# Designing a helical minibinder against a HEPN domain

The site on this HEPN domain-containing protein from Aquificota posed a problem of mixed chemistry. Its helices displayed leucines and tyrosines among acidic and basic side chains, so a binder had to cover nonpolar surface while accommodating charges of both signs.

Target sequence: MSKGFLKTAEQLYELGKKSRGEKSEFAFRSAISRAYYGVLWYIRDFYKLRESEDLHKIVLKQIDKKHGLLVKKLFLELKYARVDADYKKKNLKDIKLIDKNTAGYYIKLANALIKYIERGL

Starting minibinder, 66 residues: MSLDLRGLSPRERRLARRRYREAVPHANLYVVRLRRRTGGRLSPAELRAQRREMIAALQKLFAAMD

Co-folded model of the target and the binder:
Amino acid sequence: MSKGFLKTAEQLYELGKKSRGEKSEFAFRSAISRAYYGVLWYIRDFYKLRESEDLHKIVLKQIDKKHGLLVKKLFLELKYARVDADYKKKNLKDIKLIDKNTAGYYIKLANALIKYIERGL
Amino acid sequence: MSLDLRGLSPRERRLARRRYREAVPHANLYVVRLRRRTGGRLSPAELRAQRREMIAALQKLFAAMD
Repeated sequence: MSKGFLKTAEQLYELGKKSRGEKSEFAFRSAISRAYYGVLWYIRDFYKLRESEDLHKIVLKQIDKKHGLLVKKLFLELKYARVDADYKKKNLKDIKLIDKNTAGYYIKLANALIKYIERGL
Repeated sequence: MSLDLRGLSPRERRLARRRYREAVPHANLYVVRLRRRTGGRLSPAELRAQRREMIAALQKLFAAMD
């Protein structure tokens, strides 16, 4: 399940690079969202955590417990990026926040988090 | 929190430099977003400290991918 979300995130990233305007931005935003859920589901499965409405909080607690503050900060950064991607409107006063470089970064972060946790680091 | 190459073999130095180069742009993005989230209430010194910590975290994370 987590590999499927990450593969979808990468496919959406490639779509964003090949697209223009709103379609490109939507694809990049969707890629970040899928990358976050890929990590979320991976950690649930890796630690055999219970399914609940509060899965986000349960996973965050597990990371804090098992991997410490720095990994927790990185997971939270990905979570905040997902919230921005899913809910925040493009601000007309701001530089575009969800572009190729931003989406690429969060996909890389997601893959790195999974690898780090898998290796017991 | 910056790049530390002491005691590393030539191969380890090359990997550490690559991981550092990869981490810097992402730490810069993190600081931009952190400043926005905190409404500009963090001092320049606090932001530099957060950037250093994020670079260290990213280097550690990227090392796991090697």

Binder helix 1 initially lay against target Y105 and Y80 and formed salt bridges with target E77, D84 and K108. Binder helix 2 covered a more hydrophobic patch around target L70, L74, A112 and Y116.

All structures and binding effects here came from computation, not experiment. Each design made substitutions in the parent sequence, meaning the best binder up to that point.

## The edges of the interface

R37->W + M65->E was predicted to weaken binding and was dropped. In the parent sequence, binder R37 had paired with target E77 and rested on target Y80, while binder M65 had covered target A112 and K115. The design could not be placed reliably on the target. Losing the salt bridge or putting a charge on nonpolar surface could each have been costly, but their effects were not separated.

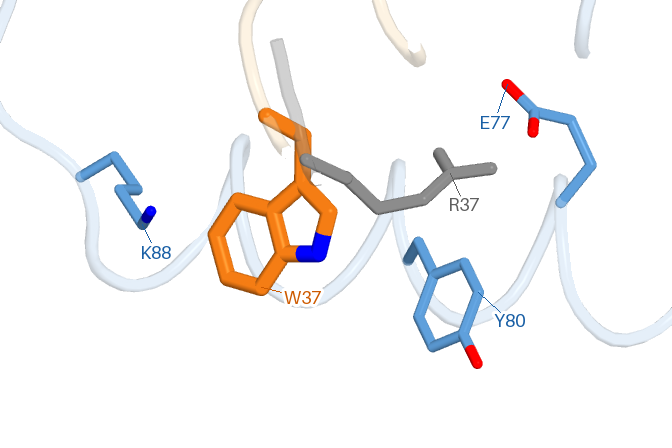
R37->W overlaid on the parent pose near target E77, Y80 and K88, with the old side chain gray, the new one orange and target residues blue. Here and below, any dashes link polar atoms that lie close in one sampled model; some don't hold up in repeat predictions, and the text doesn't count them.

Q50->A was computed to be favorable and entered the parent sequence. Glutamine had hydrogen-bonded to target K73, whereas alanine made no lasting contact; elsewhere, binder L29 gained contact with target Y106. The hydrogen bond was apparently dispensable, and alanine's preference for helices may have helped, though the contacts alone did not explain the gain.

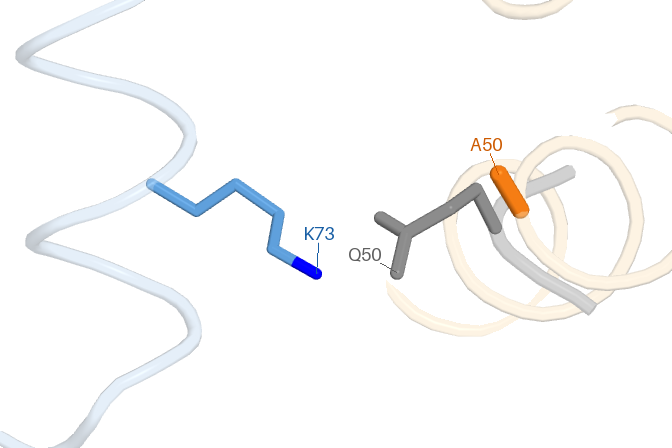
Q50->A beside target K73.

## Around target Y105

H26->M gave a better predicted binder and was carried forward. Histidine had lain against target Y105, and methionine kept that contact while also reaching target L109. A flexible, nonpolar chain probably suited this tyrosine and leucine surface better than a polar ring did.

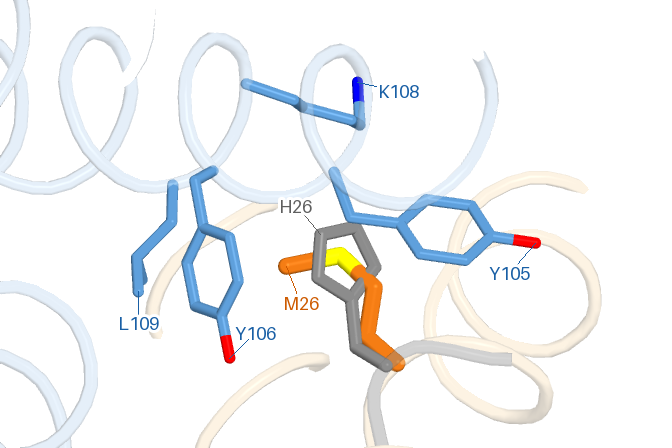
H26->M among target Y105, Y106, K108 and L109.

M26->Y was predicted to impair binding, so methionine stayed. Tyrosine touched target Y105 and K108 and hydrogen-bonded to the backbone of Y105, but it missed target L109, and binder E22 lost its packing against target K108. The new hydrogen bond seemingly did not repay the lost packing.

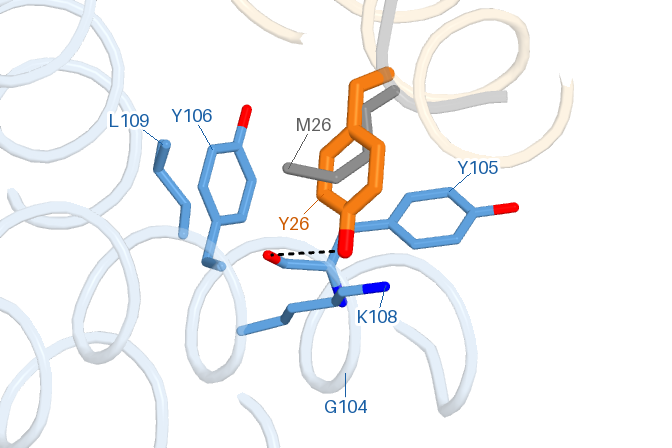
M26->Y with target G104, Y105, K108 and L109.

L29->E left predicted binding about the same and was not adopted. Leucine had leaned on target Y106. Glutamate instead lay against target K96, T102 and Y105, forming a salt bridge to the lysine and a hydrogen bond to the threonine. These gains may have been offset by the cost of stripping water from a carboxylate.

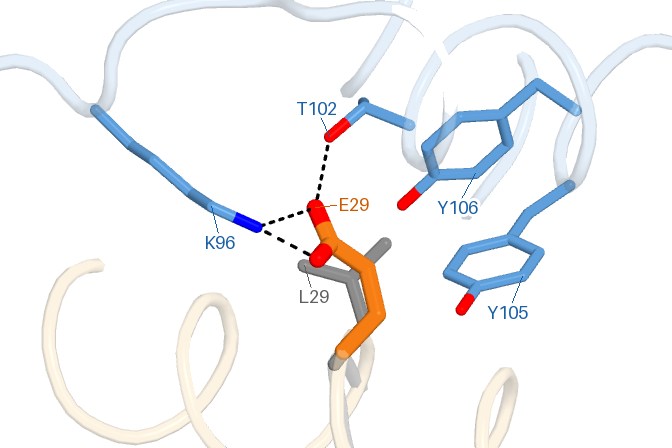
L29->E near target K96, T102, Y105 and Y106.

## The nonpolar surfaces at target Y116 and L109

K60->I was computed to be neutral, and the parent sequence kept lysine. That lysine had rested against target Y116, while isoleucine only grazed target L70 and Y116. Greater hydrophobicity apparently offered little without close contact.

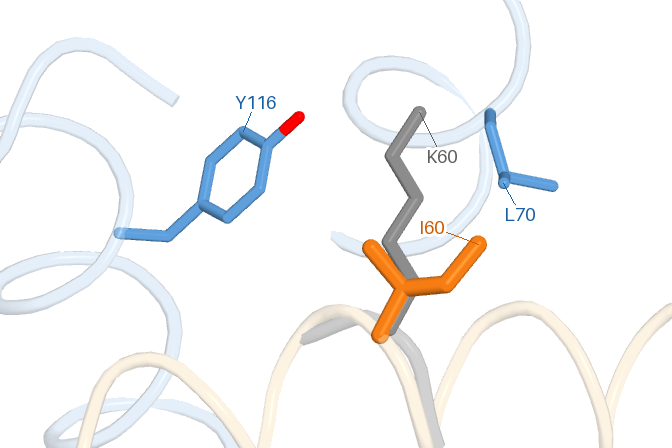
K60->I beside target L70 and Y116.

M26->E was predicted to weaken binding greatly and was discarded. No dependable model of the complex emerged, so glutamate's contacts were unknown. Methionine had sat against target Y105 and L109, where a partly buried negative charge would probably be expensive.

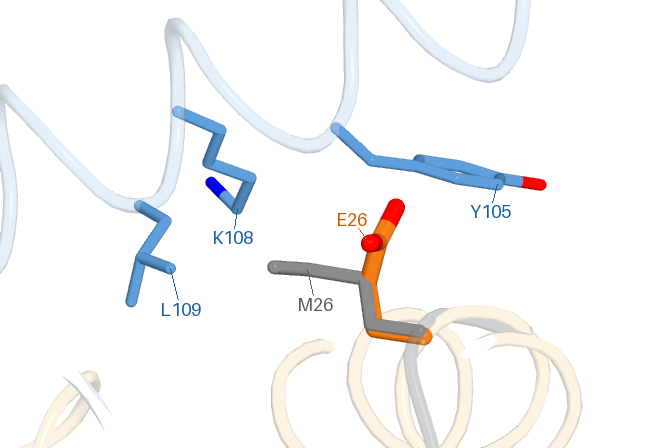
M26->E overlaid on the parent pose near target Y105, K108 and L109.

Y30->F was predicted to strengthen binding and joined the parent sequence. Tyrosine had contacted target E77; phenylalanine retained this and added target L74, Y106 and L109. Nearby, binder M26 gained target K108 and binder L29 shifted from target Y106 to T102 and Y105, although binder P25 left target Y105 and binder R33 lost a hydrogen bond to the target Y80 backbone. Removing the hydroxyl plausibly let the ring settle into more hydrophobic surroundings.

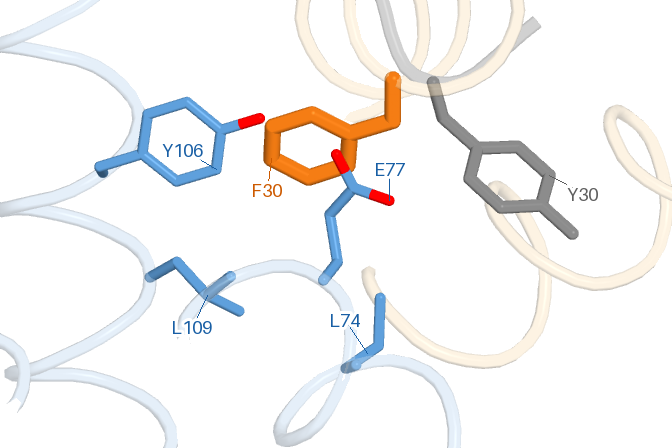
Y30->F among target L74, E77, Y106 and L109.

## The target lysines K73 and K108

E53->L made no appreciable difference to predicted binding, so glutamate remained. Leucine preserved the contact with target L70 but gave up the salt bridge to target K73. That ion pair may have been worth little, as is common where water competes for the charges.

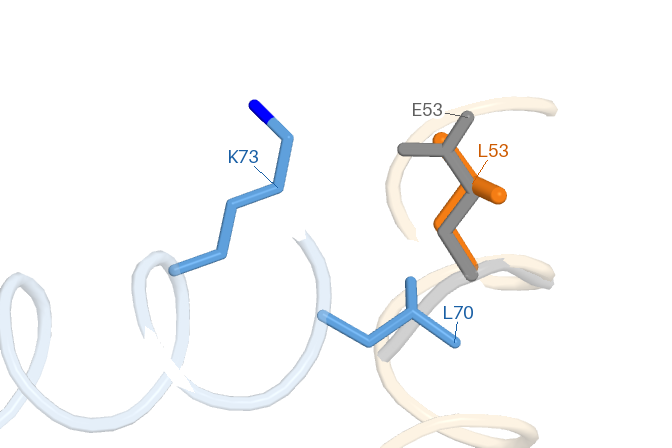
E53->L next to target L70 and K73.

With E22->N, computed binding was essentially unchanged, and the substitution was not kept. Glutamate had lain along target K108 and paired with its charge, whereas asparagine scarcely reached it. This salt bridge also appeared to be dispensable.

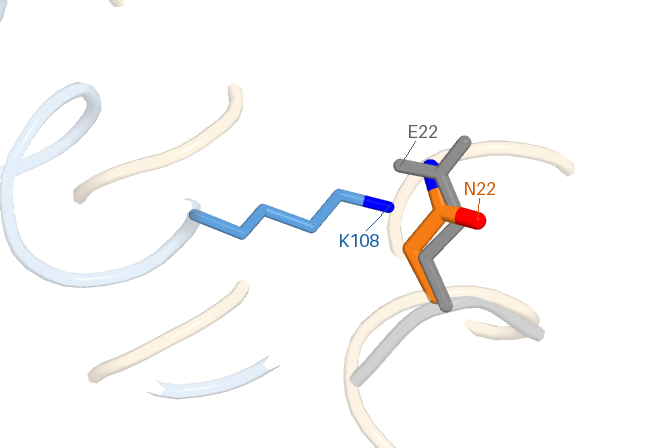
E22->N beside target K108.

## Helix 2 around target Y116

A64->I produced a much poorer predicted binder and was rejected. Alanine had fitted against target Y116 and L121, with a backbone hydrogen bond to target R119. Isoleucine touched target K115, Y116, R119 and L121, but the hydrogen bond disappeared. Among other shifts, binder F30 lost target L74 and Y106, suggesting that the bulky, branched side chain disturbed the seating of the whole binder.

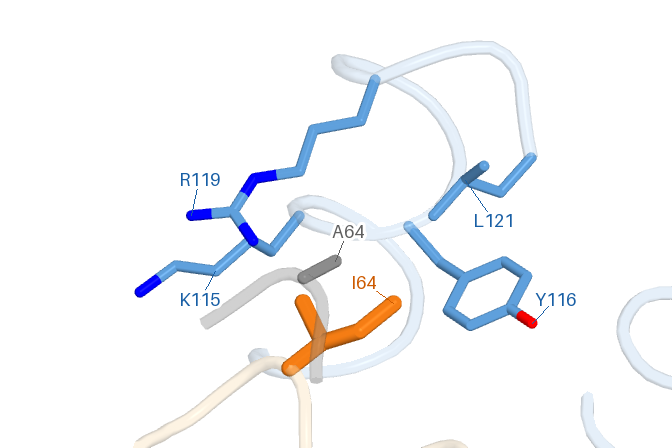
A64->I among target K115, Y116, R119 and L121.

K60->L + L61->V was predicted to improve binding, and both substitutions passed into the parent sequence. Leucine at binder position 60 added target L70 to the existing contact with target Y116. Valine at 61 retained target L74, A112 and Y116 but no longer reached L113. Binder R36, A64 and M65 gained target L97, K115 and N111, respectively, while binder M26 lost target K108 and binder F30 lost target L74. Redistributing bulk may have seated helix 2 better, but neither substitution was tested alone.

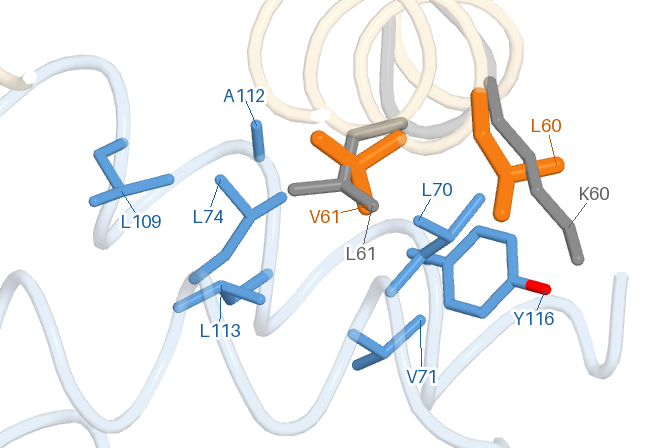
K60->L + L61->V with target L70, L74, A112, L113 and Y116.

## Around target D84 and Y106

R33->D was computed to be strongly unfavorable, so arginine stayed. It had formed a salt bridge with target D84 and both touched and hydrogen-bonded to target Y106. Aspartate found a partner in target K96 but sat close to the like charges of target E77 and D84, and binder R36 lost its hold on target D94 and L97. Repulsion within this acidic patch, together with the lost arginine contacts, was the likely cause.

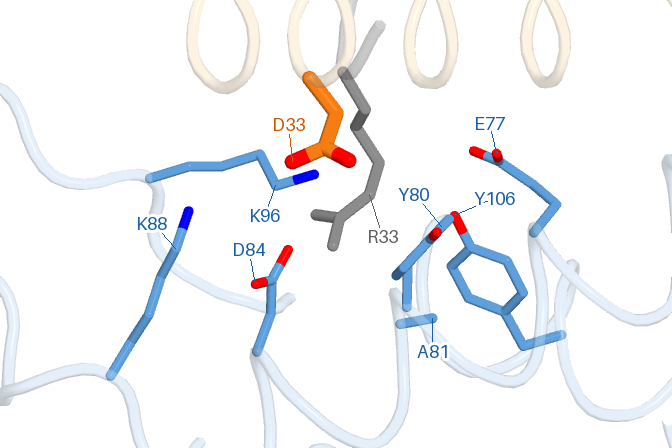
R33->D near target E77, D84, K96 and Y106.

F30->Q + L60->E was predicted to impair binding severely and was set aside. Binder F30 had contacted target E77, Y106 and L109, and binder L60 had covered target L70 and Y116. The new design had no trustworthy bound arrangement. Both substitutions put polar groups where hydrophobic ones had been, and either or both could have been responsible.

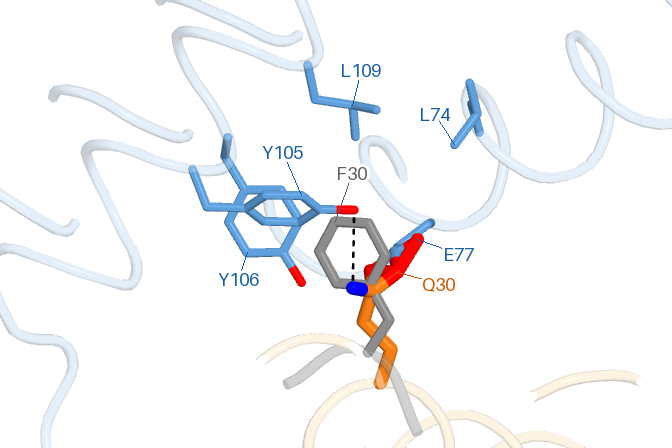
F30->Q with target L74, E77, Y106 and L109.

## The target helix bearing K108 and L109

E22->Y yielded a poorer predicted binder and was not retained. Tyrosine still lay against target K108 but could not form the salt bridge. Because asparagine had given up that bridge without penalty in an earlier parent sequence, the bulky ring was a likelier cause than the missing charge, though the contacts did not settle this.

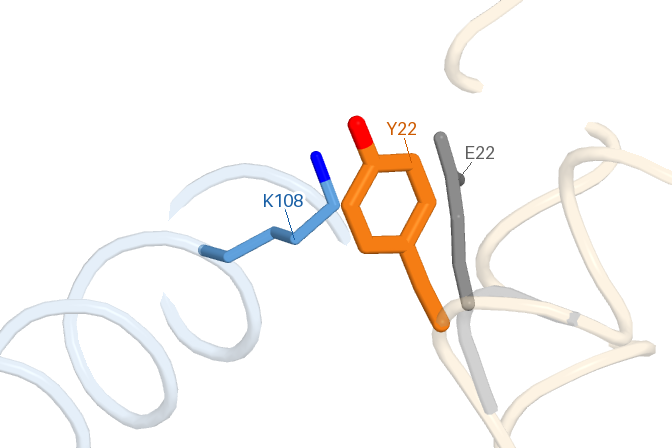
E22->Y beside target K108.

F62->A was predicted to weaken binding sharply, and phenylalanine was kept. Its ring had covered target K108 and A112, and without it the binder could not be positioned with any certainty. The ring may have filled space at the interface, supported the binder's own fold, or both.

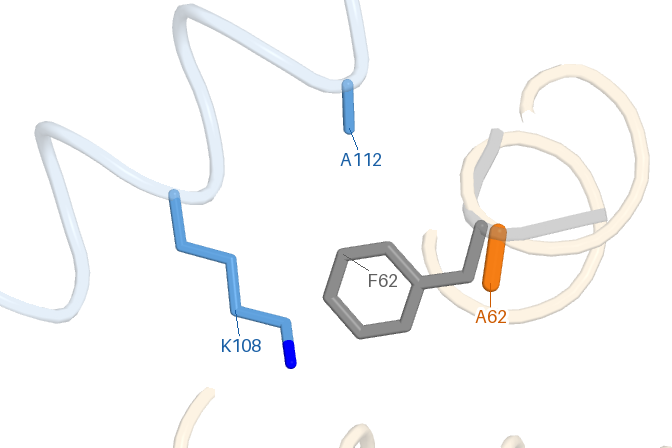
F62->A overlaid on the parent pose near target K108 and A112.

M26->V was computed to be unfavorable, leaving the parent sequence unchanged. Valine contacted target Y105 and Y106 but not L109. Binder P25, L29 and V32 gained contacts, yet binder F30 lost target Y106 and L109, and binder R33 lost its packing against target Y106. The short, branched side chain probably could not match methionine's reach.

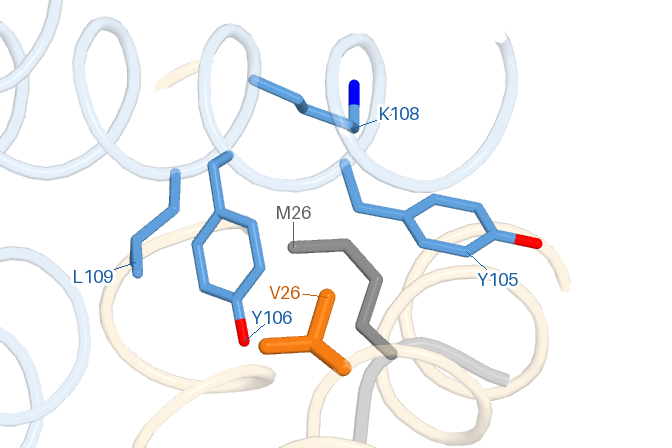
M26->V among target Y105, Y106, K108 and L109.

## The interface as a whole

The best design carried H26->M + Y30->F + Q50->A + K60->L + L61->V. It was a far better predicted binder than the starting sequence, and its interface was modelled with confidence.

Its sequence: MSLDLRGLSPRERRLARRRYREAVPMANLFVVRLRRRTGGRLSPAELRAARREMIAALQLVFAAMD

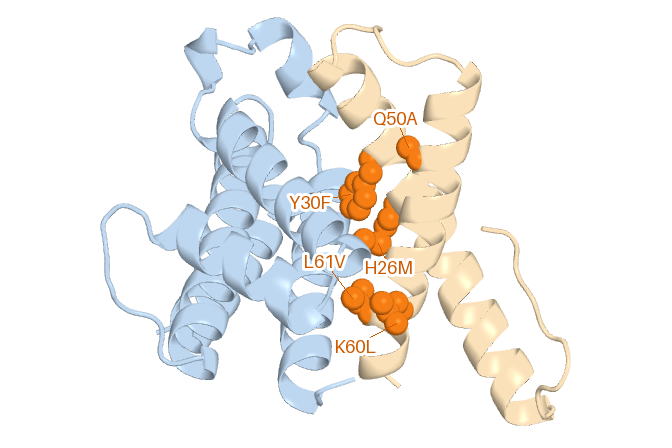
The whole final complex, with the target pale blue, the binder pale orange and side chains that differ from the start as orange spheres.

On binder helix 1, the predictions favored a hydrophobic center: flexible methionine at 26, reaching target Y105 and L109, and phenylalanine at 30, against target Y106 and L109. Beside these they favored arginine at 33, facing target D84. Binder R36 and R37 made further modelled salts bridges to target D94 and E77, though neither was tested alone.

On binder helix 2, the predictions favored a large nonpolar side chain such as phenylalanine at 62, a small one at 64, and leucine and valine together at 60 and 61, over target L70, L74, A112 and Y116. Alanine was preferred to glutamine at 50, while binder positions 22, 29 and 53 each tolerated a change of chemistry.

The predictions argued against acidic residues at binder positions 26 and 33, tyrosine or valine at 26, tyrosine at 22, branched bulk at 64 and truncation at 62. They also disfavored polar replacements at 30 and 60 together, and tryptophan at 37 combined with glutamate at 65.